Designing a minibinder against a ribbon-helix-helix protein

The target is a ribbon-helix-helix domain-containing protein from Alphaproteobacteria.

Target sequence: MTKLVNKVLFINNRRTSMRLCLTEWKLVDEICKNEHIARNDFIELIENSNSSGLGLTYYTRLFVMLYFYNKSPLGRIKTRRHGIGCQSFVSEIITEMSSSHAA

Starting binder sequence: SSLEELEEEFYELLEEFQEAAEAIMENGDDDWEGAMESLERLLAFLQEVTAQASRSSSSSSEMKKLVEKAFDEVIDPFLAFLEMYAEYAKKES

Folding the sequences together gives this model.
């Protein structure tokens, strides 16, 4: 049912690829539009924050889920407006993804 | 075992979310707040297990497999719910 689309990205001085379904790619592009960040820079930011040992695809999927959940009326991390606030919202979600009791 | 307990918790959370979403979609339920809350608990679980996998310097190929399976199981129901919510939000605006 879900058709995966492979896209090649140029991040952190290398070529990598990622497979998401078409809808997820549209959501990634919507995030990039909302936050005024290029796709390669966005995915690079996610990769640089990824300490999970999981593949980039799954960390990106987690970010997409949390981003749109928090844009909903029930979300706890509310977007600040664009400009100086846009990077802050993305950073808050990345922090949320990483937040847990330190081992 | 804590890994077996985590897997059981995952499927309980997933089922709760799927049932809430199906109640809205198929039965005309309008408890969107309940469905969003169940989704929040599912996402919080995914965040926690991802963080645990991140912290473990020694372990956890089995934890990483659980996390990968969990994302693979969640993505389709999540996307379906987003599409449904977007249509609902459009009508309410």
């Amino acid at each position: 049912m879900t058709k995966l689309v492979n896209k090649v990205l140029f991040i952190n001085n290398r070529r990598t690829s990622m497979r998401l379904c078409l809808t997820e790619w549209k959501l990634v592009d919507e995030i990039c539009k909302n936050e005024h960040i290029a796709r390669n820079d966005f995915i690079e930011l996610i990769e640089n924050s990824n300490s999970s040992g999981l593949g980039l695809t799954y960390y990106t999927r987690l970010f997409v889920m949390l981003y749109f959940y928090n844009k909903s009326p029930l979300g706890r991390i509310k977007t600040r407006r664009h400009g100086i606030g846009c990077q802050s919202f993305v950073s808050e979600i990345i922090t949320e993804m990483s937040s847990s009791h330190a081992a | 075992s804590s890994l077996e307990e985590l897997e059981e918790e995952f499927y309980e959370l997933l089922e709760e979310f799927q049932e809430a979403a199906e109640a809205i979609m198929e039965n005309g339920d309008d408890d969107w707040e309940g469905a969003m809350e169940s989704l929040e608990r599912l996402l919080a679980f995914l965040q926690e297990v991802t963080a645990q996998a991140s912290r473990s310097s020694s372990s956890s190929s089995e934890m990483k497999k659980l996390v990968e399976k969990a994302f693979d199981e969640v993505i389709d129901p999540f996307l379906a719910f987003l599409e449904m919510y977007a249509e609902y939000a459009k009508k309410e605006s």

None of these binders has been made or tested, so every structure and binding effect is a computed prediction.

1. The first mutant carries A51H in the binder's helix 2, where Ala51 makes no steady contact with the target. Does A51H reduce binding? Prediction: no, it increases it. His51 rests against target Tyr59 and hydrogen-bonds to it and to the backbone of target Met97. The polar ring probably helps by reaching partners that a methyl group cannot. This mutant becomes the current lead.

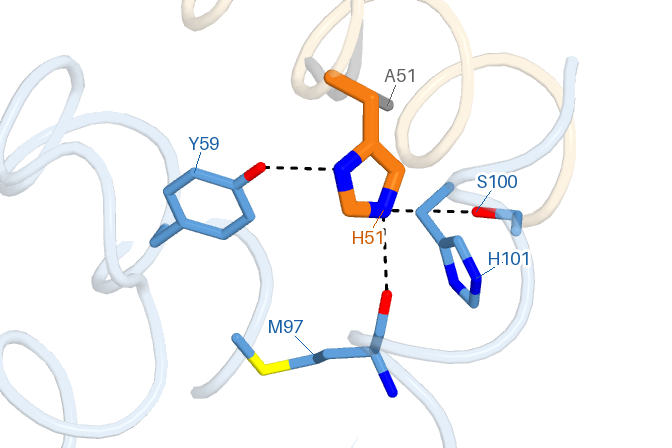
A51H with the previous binder laid onto the new pose, showing the old side chain in gray, the new one in orange, and target Tyr59, Met97, Ser100 and His101 in blue. Dashes in these pictures mark polar contacts in a single prediction; the description keeps to bonds found in a majority of the models.

2. D76E lengthens the binder's Asp76, in helix 3, which only grazes target Thr23. Does this strengthen, weaken or preserve binding? Prediction: it strengthens it. Glu76 hydrogen-bonds to Thr23, although binder Glu68 loses its contact with target Tyr58. The charge is unchanged, so the extra reach is the likely benefit. D76E joins A51H in the current lead.

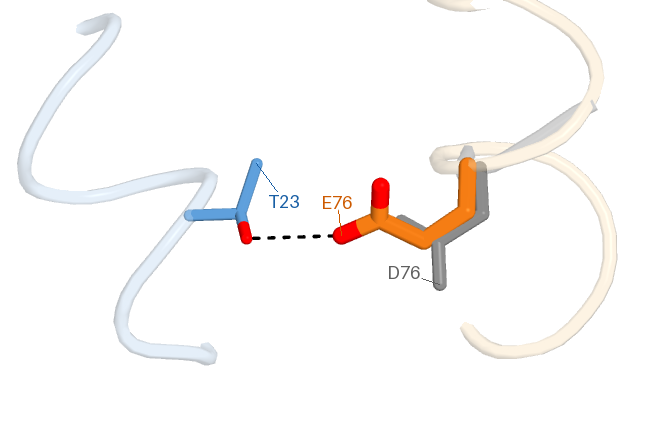
D76E beside target Thr23.

3. E40G removes the side chain of Glu40 in helix 2, which lies against target Tyr69, hydrogen-bonds to it and forms a salt bridge with target Arg76. Is it true that this would impair recognition? Prediction: true, recognition would suffer. Gly40 hardly reaches Tyr69, and the binder shifts. Losing the polar contacts is the likely cost, perhaps compounded by glycine's tendency to loosen helices. Glu40 stays.

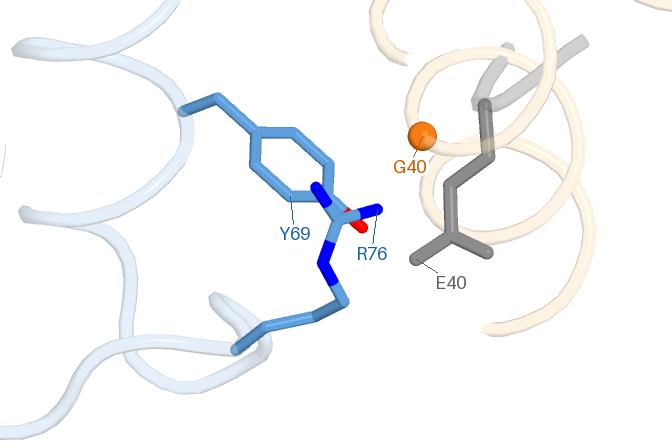
E40G with target Tyr69 and Arg76.

4. F78W enlarges Phe78 in helix 3, which sits against target Met65 and Tyr69. Is this mutant worse at binding than the current lead? Prediction: yes, worse. Trp78 touches target Leu27, Val64, Met65 and Phe68, but the pose moves and binder Gln47 loses its hydrogen bond to the backbone of target Met97. The bigger ring seems to gain its contacts at the expense of the fit elsewhere, and Phe78 is kept.

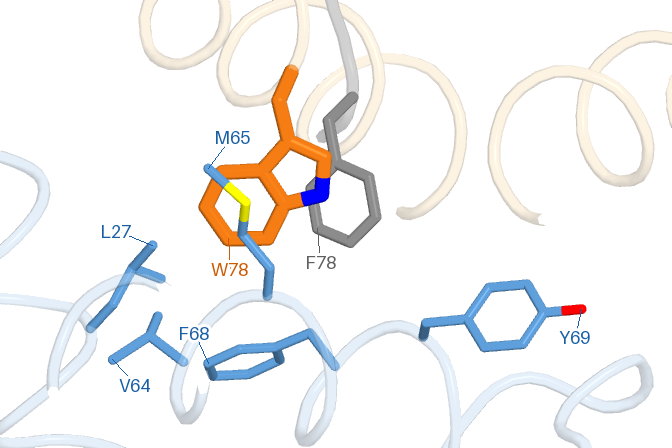
F78W among target Leu27, Val64, Met65, Phe68 and Tyr69.

5. E76G puts glycine in place of the binder's Glu76, the hydrogen-bond partner of target Thr23. Is that likely to hurt the interaction? Prediction: yes, badly. Gly76 has no lasting contact, and binder Gln47 loses its hydrogen bonds to the target backbone at Glu96 and Met97. The glutamate, which stays, may help seat the whole binder.

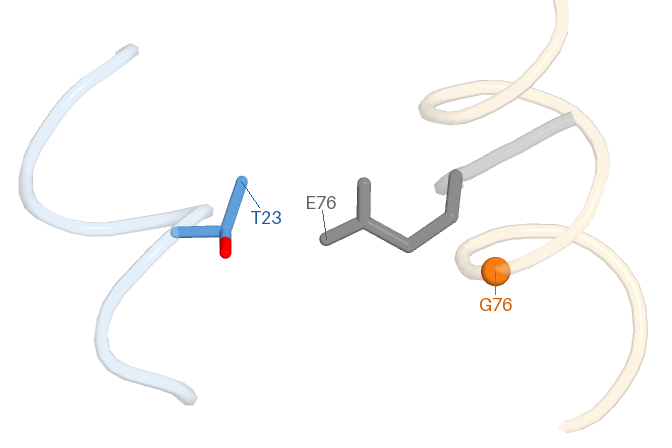
E76G with target Thr23.

6. E76H replaces the same glutamate, bonded to target Thr23, with a polar ring. Does E76H reduce binding? Prediction: yes, sharply. The mutant cannot be placed reliably on the target, so its contacts are unknown. Histidine can form hydrogen bonds, but may lack the geometry or charge that suits this spot. The current lead is unchanged.

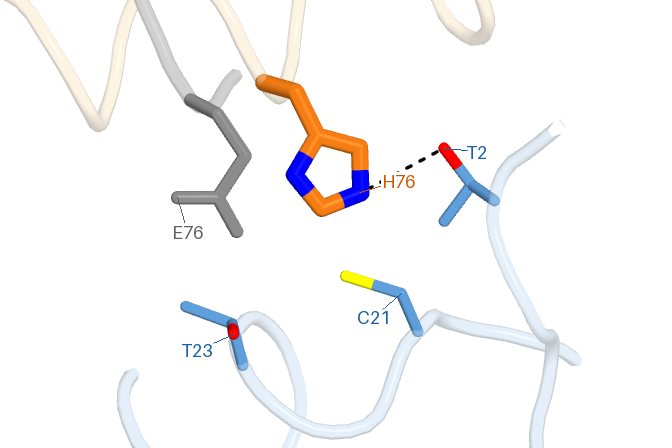
E76H with target Thr2, Cys21 and Thr23.

7. F71I exchanges Phe71 in helix 3, which nestles against target Arg61, Leu62 and Met65, for a smaller, branched side chain. Is binding strengthened, weakened or preserved? Prediction: roughly preserved. Ile71 meets target Tyr58 and Arg61 in a shifted pose, while binder Leu43 and Leu46 pick up target Leu66 and Leu62, respectively. These gains may offset the lost packing. With no clear advantage, the substitution is not carried forward.

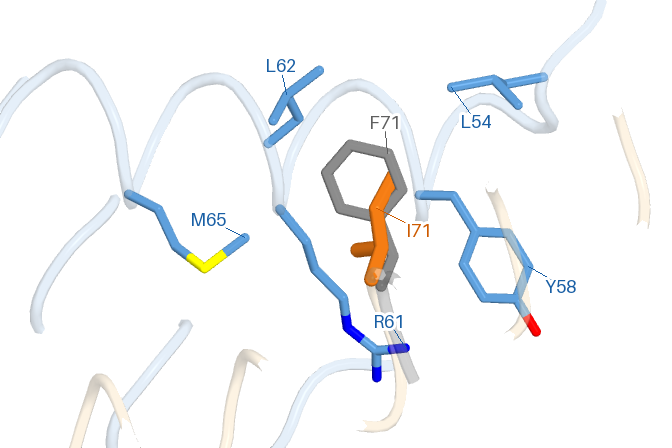
F71I with target Leu54, Tyr58, Arg61, Leu62 and Met65, the previous binder overlaid on the new pose.

8. M36H changes Met36 in helix 2, which leans on Leu74 in a target loop. Is it true that this would impair recognition? Prediction: not true; recognition would improve greatly. His36 keeps the Leu74 contact, adds packing against target Tyr69, and hydrogen-bonds to Tyr69 and the Leu74 backbone. Histidine probably suits this site because its ring offers both a packing surface and hydrogen-bonding nitrogens. M36H joins A51H and D76E in the current lead.

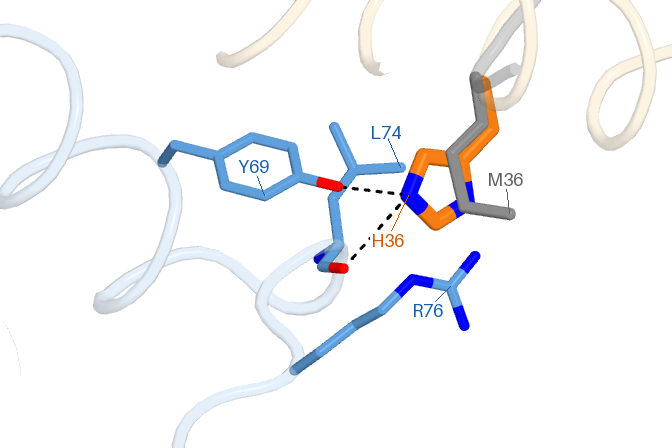
M36H with target Tyr69, Leu74 and Arg76.

9. Y85S shrinks Tyr85 in helix 3, which covers Pro73 and Leu74 in that target loop. Is this mutant a poorer binder than the current lead? Prediction: yes, poorer. Ser85 still touches Leu74 but loses Pro73, suggesting that a hydroxyl without the ring offers too little surface. Tyr85 stays.

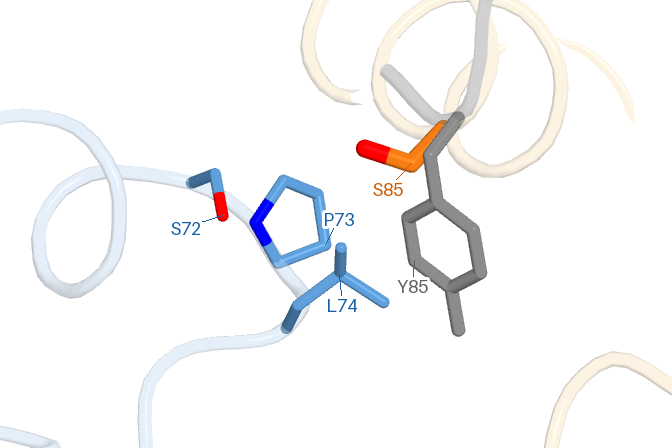
Y85S with target Ser72, Pro73 and Leu74.

10. F71I is now made in the lead that carries His36, where binder Phe71 again contacts target Arg61, Leu62 and Met65. Is it likely to hurt the interaction? Prediction: yes, severely. Ile71 touches target Tyr58 and Met65, the binder shifts, and its Gln47 loses target Leu62 and a hydrogen bond to the backbone of target Glu96. The contacts do not explain why His36 changes the result so much, but a substitution tolerated in one background can evidently be costly in another. Phe71 is retained.

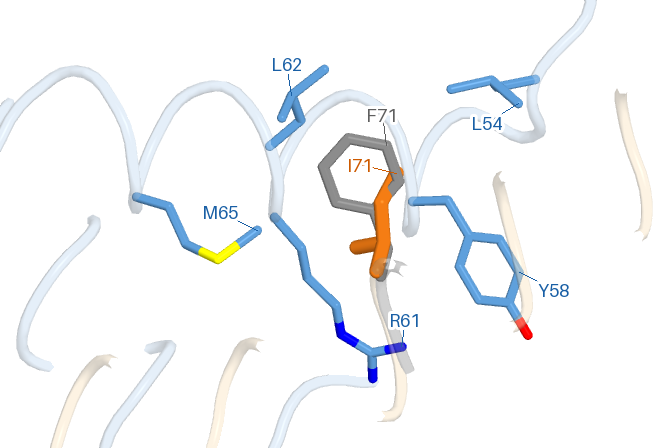
F71I with the previous binder superimposed on the new pose, alongside target Leu54, Tyr58, Arg61, Leu62 and Met65.

11. Y85K puts a long, positively charged side chain where binder Tyr85 lies over target Pro73 and Leu74. Does Y85K reduce binding? Prediction: yes, it does. Lys85 reaches the same residues, but a flexible chain probably covers them less well than a rigid ring. The mutant is set aside.

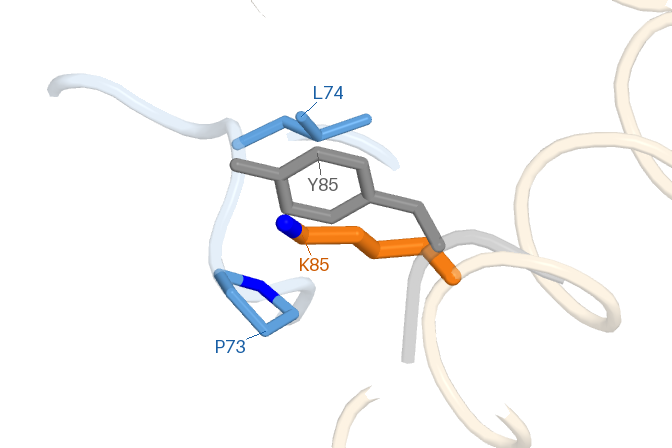
Y85K with target Pro73 and Leu74.

12. A89K extends Ala89, near the end of helix 3, which just brushes target Pro73. Does it strengthen, weaken or preserve binding? Prediction: it preserves it, more or less. Lys89 settles against Pro73, but this contact at the edge of the interface seems to add little. The current lead keeps Ala89.

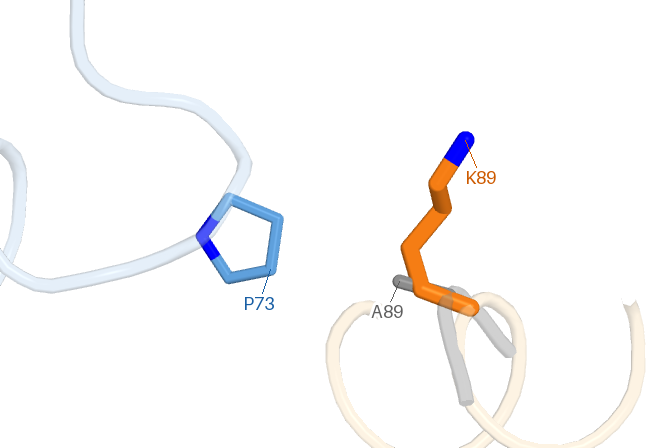
A89K beside target Pro73.

13. I75Q introduces a polar amide at Ile75 in helix 3, which has only glancing contact with target Thr23, Glu24, Leu27 and Met65. Is it true that recognition would be impaired? Prediction: true, and greatly so. No trustworthy pose emerges, so any explanation is tentative. Isoleucine may shield a partly hydrophobic patch or support the binder's own fold. Ile75 stays.

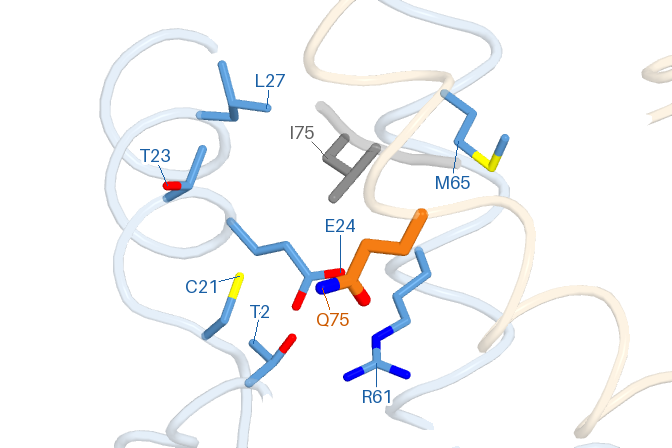
I75Q with target residues including Thr23, Glu24, Leu27 and Met65.

14. Y85D swaps the binder's Tyr85, resting on target Pro73 and Leu74, for a short acid. Does this mutant bind worse than the current lead? Prediction: yes, far worse. Asp85 makes no stable contact, and binder His36 and His51 lose their hydrogen bonds to target Tyr69 and Tyr59, respectively. A carboxylate probably suits this nonpolar patch poorly, and the disturbance appears to spread. Y85D is dropped.

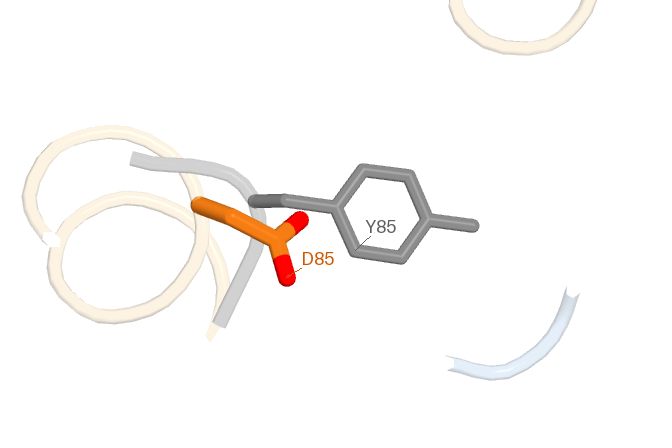
Y85D, with the previous binder laid onto the new pose.

15. Y85L offers target Pro73 and Leu74 an aliphatic side chain in place of the binder's Tyr85 ring. Is that likely to hurt the interaction? Prediction: yes, a great deal. Leu85 keeps those partners, while binder Leu82 loses target Tyr69. Hydrophobicity alone seems insufficient, though the contacts do not explain why leucine fares worse than serine or lysine. The lead is unchanged.

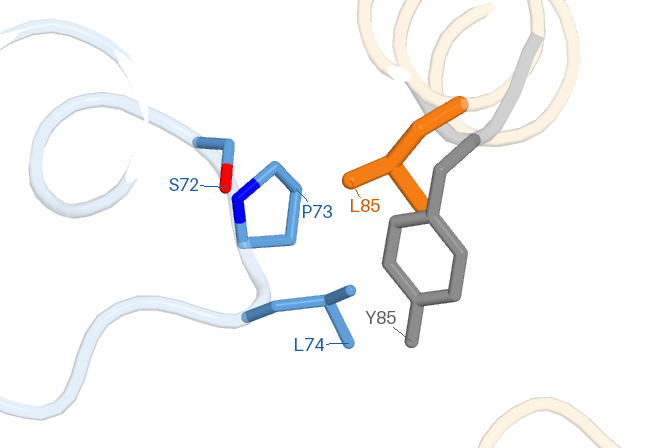
Y85L with target Ser72, Pro73 and Leu74.

16. Y85V places a small, branched residue where binder Tyr85 meets target Pro73 and Leu74. Does Y85V reduce binding? Prediction: yes, it reduces it. Val85 still touches both, but binder Ala53 and Leu82 lose target Tyr58 and Tyr69, respectively. Tyrosine's broad, flat ring probably fits the loop better, and it is kept.

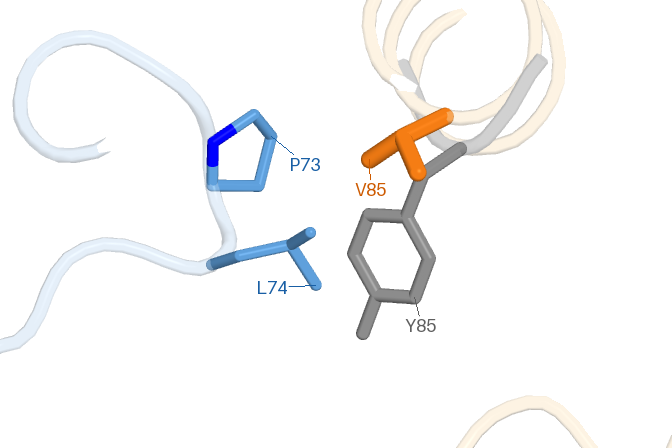
Y85V with target Pro73 and Leu74.

The best design overall is mutant 8, which combines M36H, A51H and D76E. It is predicted to bind far better than the starting design, with a confidently modelled interface.

Final sequence: SSLEELEEEFYELLEEFQEAAEAIMENGDDDWEGAHESLERLLAFLQEVTHQASRSSSSSSEMKKLVEKAFDEVIEPFLAFLEMYAEYAKKES

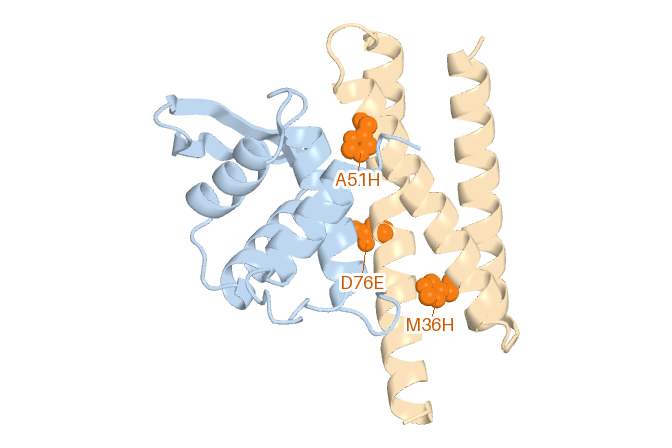
The final complex, with the target in pale blue, the binder in pale orange and the side chains that differ from the start as orange spheres.

For this target, the predictions favor a hydrophobic center bordered by well-placed polar groups. At the center, binder Phe71 and Phe78 gather around target Met65, alongside Leu43, Leu46 and Val74, which were not varied. Phenylalanine is the safer choice at both 71 and 78, and isoleucine is preferred to glutamine at 75 despite its light contacts.

Around that center, they favor histidine at binder position 36 for target Tyr69 and the Leu74 backbone, and at 51 for target Tyr59 and the Met97 backbone. Glutamate suits position 40, facing target Tyr69 and Arg76, and position 76, where it is long enough to reach target Thr23. At 85, tyrosine outperforms every replacement tried against target Pro73 and Leu74.

The predictions argue against cutting either glutamate down to glycine, putting histidine at 76, enlarging the ring at 78, or giving up the rings at 71 and 85. They also favor rechecking any seemingly neutral substitution once the rest of the binder has changed.